Nanobody substitutions against a TOG domain-containing protein

The target was a TOG domain-containing protein from Caenorhabditis japonica.

Target sequence: PTREMSSAYSVSKSYSSLDSSNMSVNLALKKMSSDDWADKVDGLNMISALSESNPKQVADNLKEVIVAILNECKNLRSSVSRVAIVTIGTIAQNLNSKIDSEMEKVRT

Starting nanobody, numbered sequentially like the target: QVQLQESGGGLVQPGGSLRLSCAASGLDPDYTDVGWFRQAPGKEREFVAMIDLRGGDTDYADSVKGRFTISRDNGKNTVYLQMDSLKPEDTAVYYCAAINIFNVLGFRRGSGGSWGQGTQVTVSS

Here is the predicted structure of the unmutated complex.
């Protein structure tokens, strides 16, 4: 995932649902459980946005988040499954960056 | 650069059929879906149908289900909208659009993405 993934990531941030006061991991998980494919994409976009703006909330709920996204990677509708795959990459990148920063602080 | 060109519009009697074509170039099928939208005079643009270029999944507005069929010809990068059992309320300018799969508002509001110039469909006796 090179220029295309970076472009998709930028667009996903532009289209994530509503303002940050309404974003949460719990809301994103609820949207991903919807029967509406567009709601599922919206929930995935919210996780991507949260992984940048509030990575601790994502990390604190990481098992549930990963399980939900991996389930959507198997979605028969390719628009949902492809967004889910990009979302896994996005949170892995964002959380790895935060993990690396925390490791530097611990060193003496 | 994405380019979209619609064709196939025209005048048809109620109950008739038309087939619209959308010649698309420059789009990335891995991250882009193609849709048809329509706008009647004085009304908001509304979603008609969409197809993904990867798995061929489709979606339709309730008002056209069972009457319209979206399909594709990957060899020519062309998307079709077969419109059967046409009604006067189907009269509108029909637009082809290439919309990023992350853009849920694009499909709900008919906004964002890349759009053609439109083709007029008129259903009248």
């Amino acid at each position: 995932p090179t220029r295309e993934m970076s472009s998709a990531y930028s667009v996903s941030k532009s289209y994530s649902s509503l303002d940050s006061s309404n974003m949460s991991v719990n809301l994103a998980l609820k949207k991903m459980s919807s029967d509406d494919w567009a709601d599922k994409v919206d929930g995935l976009n919210m996780i991507s946005a949260l992984s940048e703006s509030n990575p601790k909330q994502v990390a604190d709920n990481l098992k549930e988040v990963i399980v939900a996204i991996l389930n959507e990677c198997k979605n028969l509708r390719s628009s949902v499954s492809r967004v889910a795959i990009v979302t896994i990459g996005t949170i892995a990148q964002n959380l790895n960056s935060k993990i690396d920063s925390e490791m530097e602080k611990v060193r003496t | 650069q994405v380019q979209l060109q619609e064709s196939g519009g025209g005048l048809v009697q109620p109950g008739g059929s038309l087939r619209l074509s959308c010649a698309a170039s420059g789009l990335d099928p891995d991250y882009t879906d193609v849709g048809w939208f329509r706008q009647a005079p004085g009304k908001e643009r509304e979603f008609v149908a969409m197809i993904d270029l990867r798995g061929g999944d489709t979606d339709y507005a309730d008002s056209v289900k069972g009457r319209f069929t979206i399909s594709r010809d990957n060899g020519k990068n062309t998307v079709y909208l077969q419109m059967d059992s046409l009604k006067p309320e189907d009269t509108a300018v029909y637009y082809c659009a290439a919309i990023n799969i992350f853009n849920v508002l694009g499909f709900r509001r008919g906004s964002g993405g890349s759009w053609g110039q439109g083709t007029q469909v008129t259903v009248s006796s």

All structures and effects described here came from computation, and none from experiment.

1. With glutamate in place of Asp30 and isoleucine in place of Leu105, the nanobody was predicted to bind more tightly than the starting design. In CDR1, Glu30 kept the backbone hydrogen bond to the target's Arg82 and added packing and a salt bridge, presumably through its longer reach. In CDR3, Ile105 settled against the target's Ala38 and Asp42, where leucine had made no lasting contact. Either could have helped, and the pair became the working design.

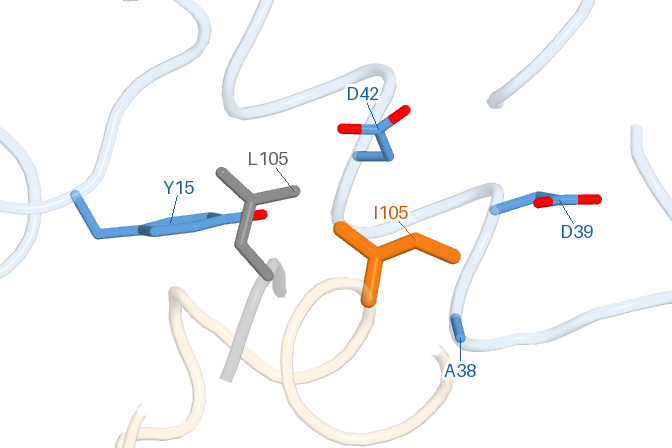
Isoleucine in place of Leu105 near the target's Ala38 and Asp42, with the old side chain gray, the new orange and target residues blue. Here and below, any dashes link polar atoms that lie close in one sampled model; a bond that most other predictions lack is treated as absent in the text.

2. Aspartate in place of Glu30, with serine in place of Asn100, was predicted to be strongly affinity-lowering. No reliable binding arrangement emerged. Shortening residue 30 may have cost the salt bridge to the target's Arg82, but the starting design had docked with aspartate, so suspicion also fell on Asn100, which had rested against the target's Val11.

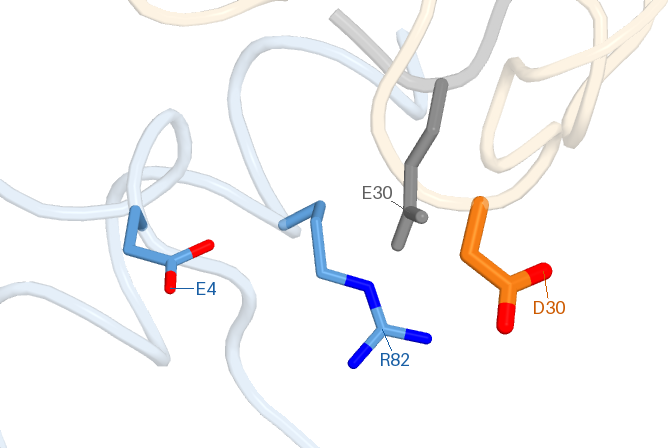
Aspartate in place of Glu30, with the target's Glu4 and Arg82.

3. With leucine in place of each of Phe102, Val104 and Gly106, predicted affinity decreased sharply. The variant could not be placed with confidence. Phe102 had covered the target's Ala8, Val11, Ser12, Val83 and Val86, a largely nonpolar helical surface that leucine might fill less well. Val104 had fitted against the target's Trp37, Ala38 and Val41, while Gly106 had made no stable contact.

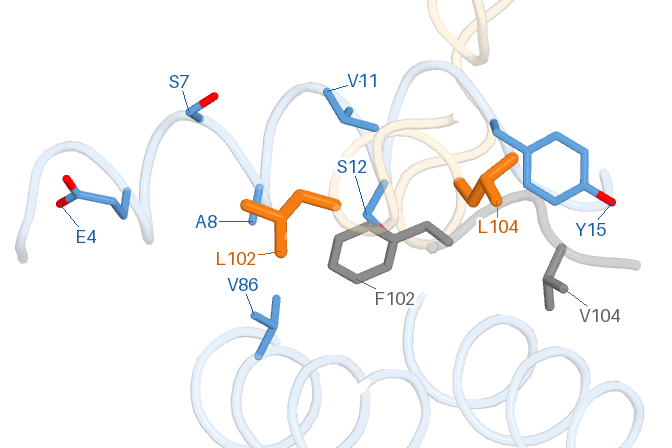
Leucines in place of Phe102 and Val104, overlaid on the earlier pose near the target's Ala8, Val11 and Val86.

4. A candidate with serine in place of Tyr31, arginine in place of Phe102 and leucine in place of Ile105 was predicted to bind far less tightly than the working design. Its docking was uncertain. Tyr31 had touched the target's Ala8, and Leu105 was merely a reversion. A charge on the nonpolar patch beneath Phe102 seemed the likeliest problem.

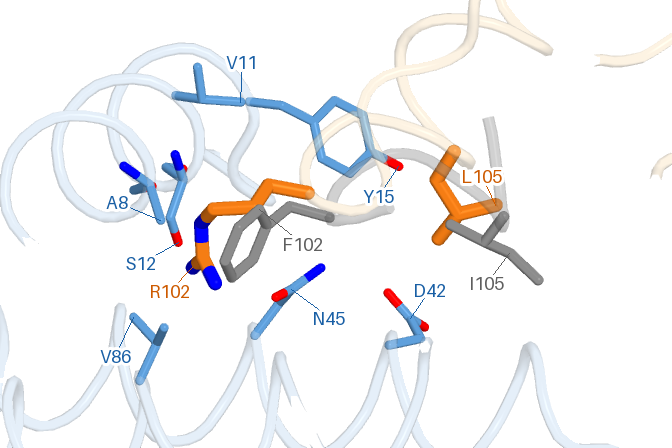
Arginine in place of Phe102 and leucine in place of Ile105, overlaid on the earlier pose near the target's Val11, Asp42 and Val86.

5. Serine in place of Asn100, with leucine in place of both Phe102 and Gly106, was computed to be strongly affinity-lowering. Again there was no dependable model of the complex. Val104 was intact this time, so keeping it was not enough when the two residues touching the target's Val11 and residue 106 changed together.

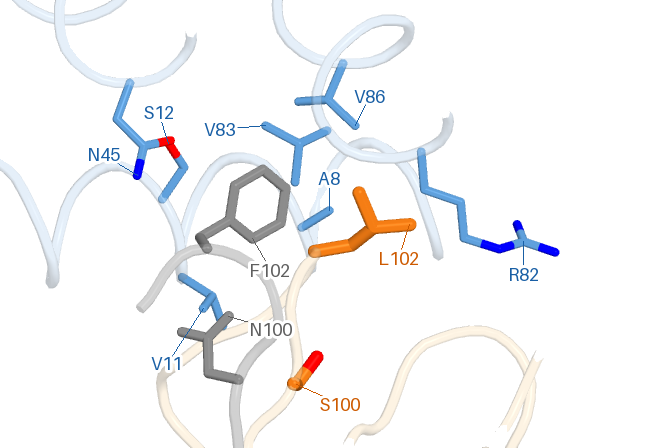
Leucine in place of Phe102 and serine in place of Asn100, overlaid on the earlier pose near the target's Val11, Val83 and Val86.

6. With phenylalanine in place of Tyr31, asparagine in place of Asp33 and glutamate in place of Asp52, predicted affinity fell steeply. The binding mode was unresolved. Asp33 and Asp52 had hydrogen-bonded to the target's Ser79 and Ser78, respectively. Such bonds depend on charge and reach, which may explain why conservative substitutions fared so poorly.

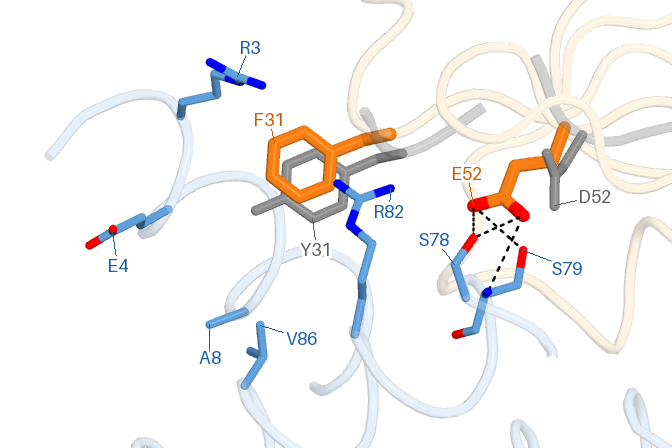
Glutamate in place of Asp52 and phenylalanine in place of Tyr31, with the target's Ala8, Ser78, Ser79 and Arg82.

7. Glutamate in place of Asp33, valine in place of Arg54 and threonine in place of Asn100 gave a complex predicted to be much weaker than the working design's. Glu33 still bonded to the target's Ser79, but valine could not reproduce the hydrogen bonds from Arg54, in CDR2, to Ser78 and Ser79. Thr100 lost the target's Val11, and the target's Arg82 exchanged its salt bridge with Glu30 for one with Asp52. Removing the like charge beside Arg82 apparently did not compensate.

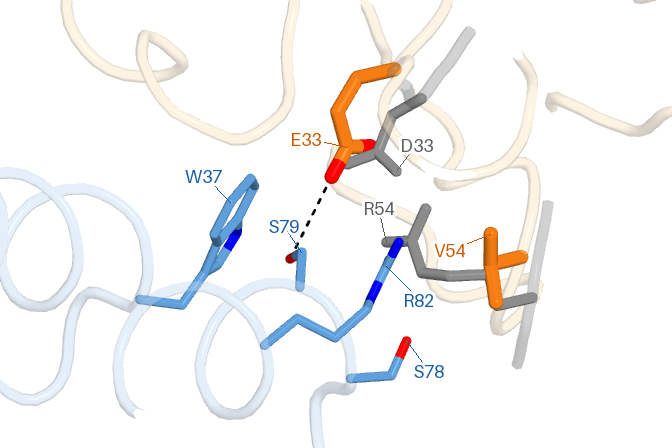
Valine in place of Arg54 and glutamate in place of Asp33, with the target's Trp37, Ser78, Ser79 and Arg82.

8. The combination of glutamate in place of Asp33, leucine in place of Asp57 and valine in place of Phe102 was modelled as strongly affinity-lowering. The nanobody docked differently, with Glu33 forming a salt bridge to the target's Arg77 and Leu57 lying against its Leu76 and Arg77. Val102 held none of phenylalanine's contacts, suggesting that the loop had lost its anchor.

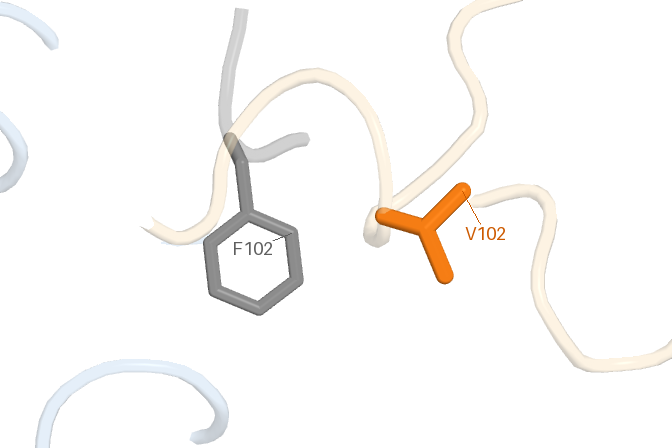
Valine in place of Phe102, with the old binder overlaid on the new pose and no target residue near enough to draw.

9. With leucine in place of Arg54 and glycine in place of Ile105, computed affinity dropped a long way. Leu54 still leaned on the target's Arg82 but could not hydrogen-bond to Ser78 or Ser79, and Gly105 only grazed the target's Ala38, Val41 and Asp42. The nanobody shifted, and new bonds from its Asp52 and Asp57 to the serines apparently did not make up the loss.

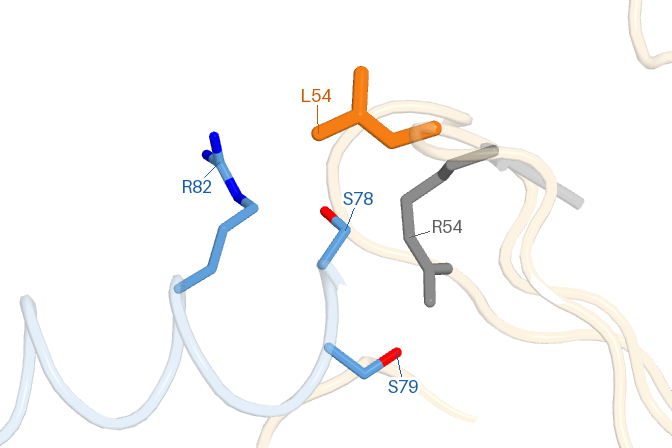
Leucine in place of Arg54, with the target's Ser78, Ser79 and Arg82.

10. With glycine in place of Ile105, leucine in place of Gly106 and arginine in place of Ser111, the nanobody was predicted to bind more tightly than the working design. The new residues did little directly: Gly105 brushed the target's Ala38 and Asp42, Leu106 brushed its Ser14 and Ser17, and Arg111 made no lasting contact. However, the nanobody's Arg109 gained a salt bridge to Asp42, perhaps using room vacated by isoleucine, and Arg54 gained packing on the target's Ser78. All three substitutions entered the working design. The tolerance of Gly105 here pointed to Leu54 as the trouble in candidate 9.

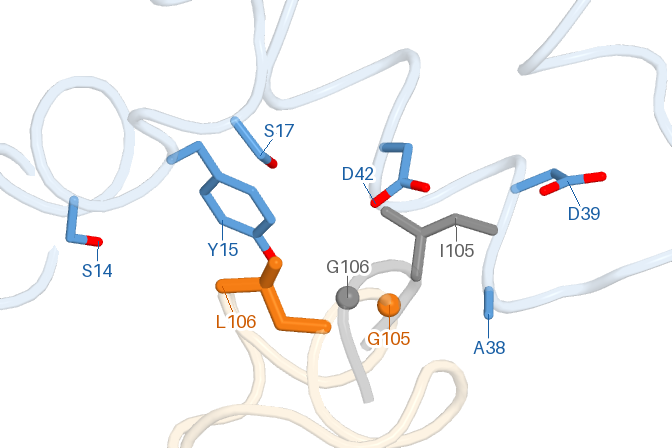
Glycine in place of Ile105 and leucine in place of Gly106, with the target's Ser14, Ser17, Ala38 and Asp42.

11. Glutamate in place of Asp28, with isoleucine in place of Asp33, was predicted to be affinity-lowering. Residue 28 made no stable contact in either form. Ile33 traded the hydrogen bond to the target's Ser79 for packing on its Trp37. The nanobody shifted, Glu30 lost its salt bridge and Arg54 left the target's Ser78, suggesting that Asp33 helped hold these neighbors in register.

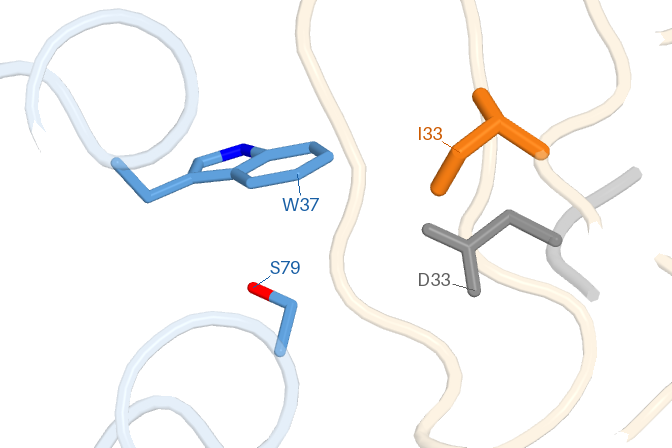
Isoleucine in place of Asp33, with the target's Trp37 and Ser79.

12. With glutamate in place of Asp33 and isoleucine in place of Leu106, predicted affinity decreased greatly. Locally things looked good: Glu33 kept the target's Ser79 and added a salt bridge to Arg77 and packing on Trp37, while Ile106 rested on the target's Ser17. Arg54 did lose its bond to Ser79 and its packing on Ser78, but the contacts did not fully explain so large a drop.

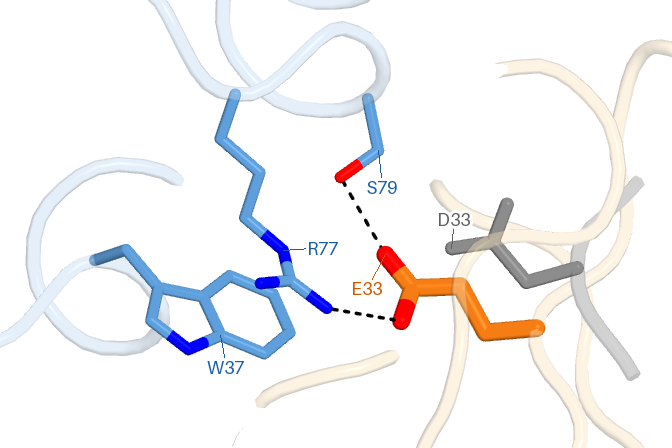
Glutamate in place of Asp33, with the target's Trp37, Arg77 and Ser79.

13. A candidate with tyrosine in place of Asp28, phenylalanine in place of Tyr31 and glutamate in place of Asp59 was expected to bind far less tightly than the working design. No trustworthy pose was found. Asp28 and Tyr31 had made little or no contact, whereas Asp59 had both packed against and hydrogen-bonded to the target's Trp37. A longer acid may have spoiled that fit.

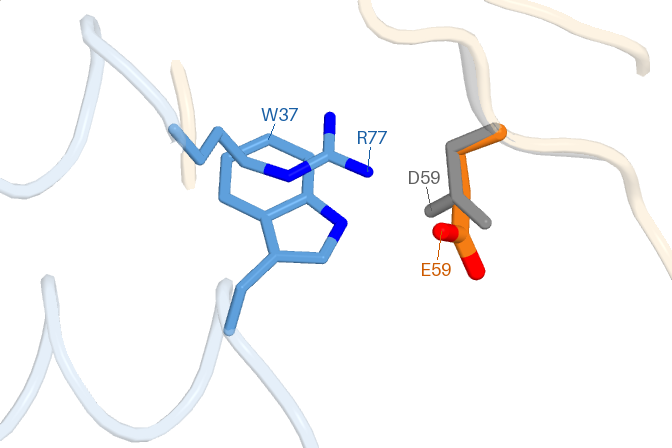
Glutamate in place of Asp59, overlaid on the earlier pose near the target's Trp37 and Arg77.

14. Glutamate in place of Asp33, leucine in place of Arg54 and proline in place of Gly105 were together computed to be strongly affinity-lowering. Pro105 packed against the target's Leu18, Val41 and Asp42, and Glu33 again reached its Arg77. But Leu54 offered the target's serines no hydrogen bonds, the nanobody moved, and Glu30 lost its salt bridge. Extra packing seemed a poor exchange for this polar network.

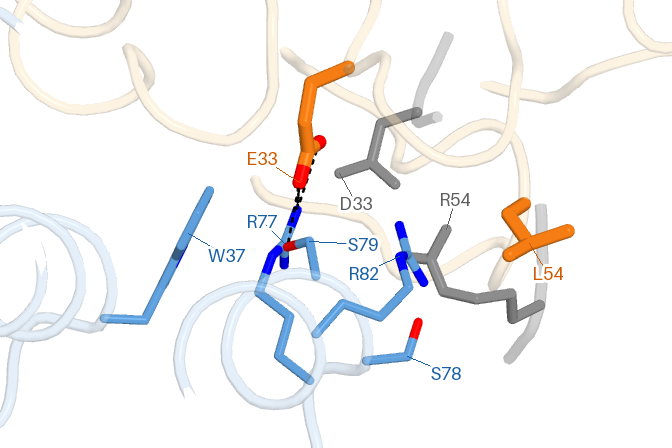
Leucine in place of Arg54 and glutamate in place of Asp33, with the target's Trp37, Arg77, Ser78, Ser79 and Arg82.

15. With glutamine in place of Asp57, tyrosine in place of Asp59 and tryptophan in place of Asn103, modelled affinity fell sharply. The complex could not be modelled convincingly. Two acids that had lain against the target's Arg77 and Trp37 were gone, and tryptophan may have been too bulky where Asn103 had skimmed the target's Val11 and Ser14.

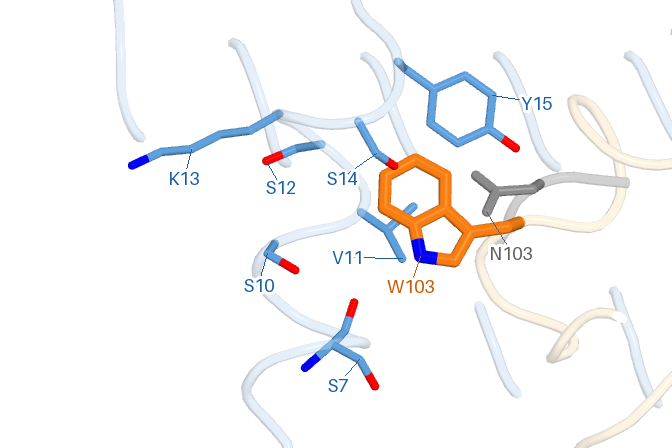
Tryptophan in place of Asn103, overlaid on the earlier pose near the target's Val11, Ser14 and Tyr15.

16. Leucine in place of Asp57 and glycine in place of Asn103 gave a complex predicted to be far weaker than the working design's. Residue 57 moved from the target's Arg77 to its Ser78, and Gly103 made no stable contact. In the shifted pose, Arg54 lost both serine bonds and Glu30 its salt bridge, although Arg109 gained one with the target's Asp39. An acid beside Arg77 may have helped position CDR2.

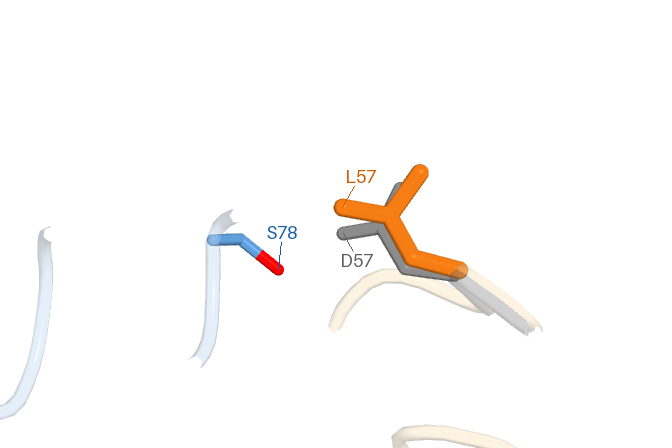
Leucine in place of Asp57 near the target's Ser78, with the old binder overlaid on the new pose.

17. Tyrosine in place of both Glu30 and Arg54, with serine in place of Asp59, was predicted to be strongly affinity-lowering. Both rings lay against the target's Arg82, but without Glu30's salt bridge or Arg54's bonds to the target's serines. Ser59 touched the target's Trp37 without hydrogen-bonding, and Asp33 let go of Ser79. Packing apparently could not replace these polar contacts.

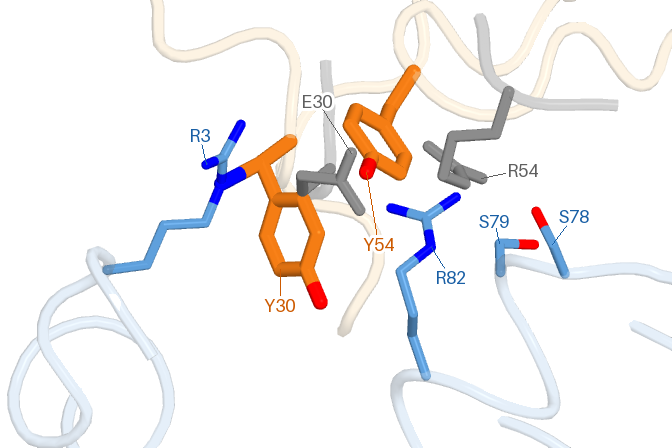
Tyrosines in place of Arg54 and Glu30, with the target's Ser78, Ser79 and Arg82.

18. With glutamine in place of Phe102 and threonine in place of Arg111, predicted affinity decreased steeply. No credible docking resulted. Since Arg111 had no lasting contact, the likelier cause was replacing the ring on the target's Ala8, Val11, Val83 and Val86 with a polar amide.

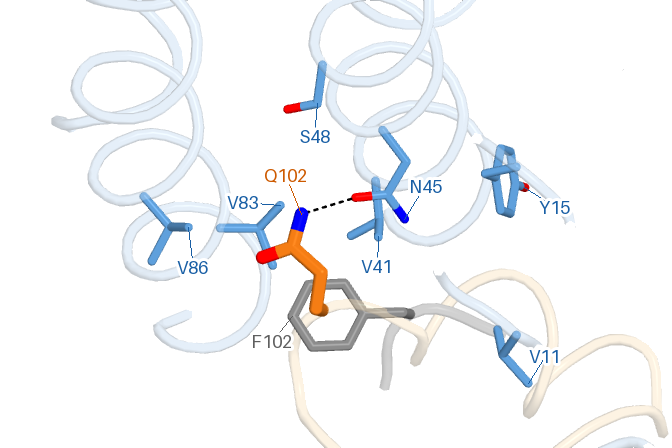
Glutamine in place of Phe102, with the target's Val11, Asn45, Val83 and Val86.

19. With serine in place of Glu30, isoleucine in place of Arg54 and asparagine in place of Arg109, the nanobody was predicted to bind much less tightly than the working design. Its placement was uncertain. The substitutions removed the charges that had paired with the target's Arg82 and Asp42, along with the group that had bonded to Ser78 and Ser79, and any of these losses could have mattered.

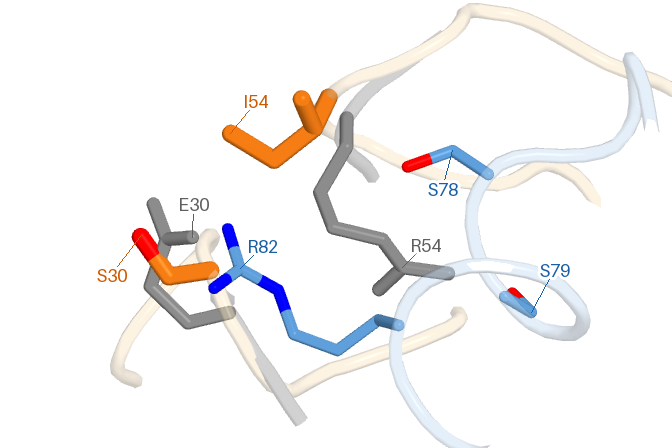
Isoleucine in place of Arg54 and serine in place of Glu30, with the target's Ser78, Ser79 and Arg82.

Candidate 10 was the best overall, differing from the start by Glu30, Gly105, Leu106 and Arg111. Its interface was modelled with confidence, and it was predicted to bind far better than the starting design.

Final sequence: QVQLQESGGGLVQPGGSLRLSCAASGLDPEYTDVGWFRQAPGKEREFVAMIDLRGGDTDYADSVKGRFTISRDNGKNTVYLQMDSLKPEDTAVYYCAAINIFNVGLFRRGRGGSWGQGTQVTVSS

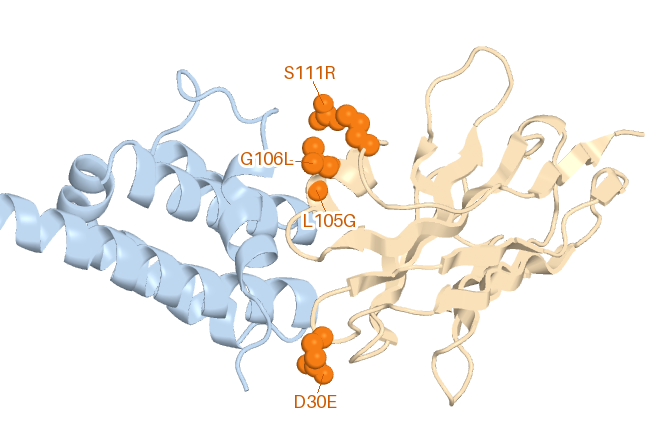
The final complex, with the target pale blue, the binder pale orange and the side chains that differ from the start as orange spheres.

The predictions favored a nonpolar CDR3 core flanked by well-placed polar groups, although no substitution was tested alone. The target's patch of Ala8, Val11, Val83 and Val86 suited phenylalanine at binder position 102, whose backbone also bonded to the target's Asn45. Beside it, Ile101 packed on the target's Ser79, Arg82 and Val83, and Val104 on its Trp37 and Val41.

Along the target's stretch from Arg77 to Arg82, the predictions favored glutamate at binder position 30, arginine at 54 and short aspartates at 33 and 57, with another aspartate at 59 for the target's Trp37. The target's Asp36 and Asp42 paired with the binder's Arg108 and Arg109, and glycine at 105 may have left room for the latter. They argued against smaller or polar residues at 102, uncharged ones at 54, and lengthening or neutralizing those aspartates, even where doing so added contacts.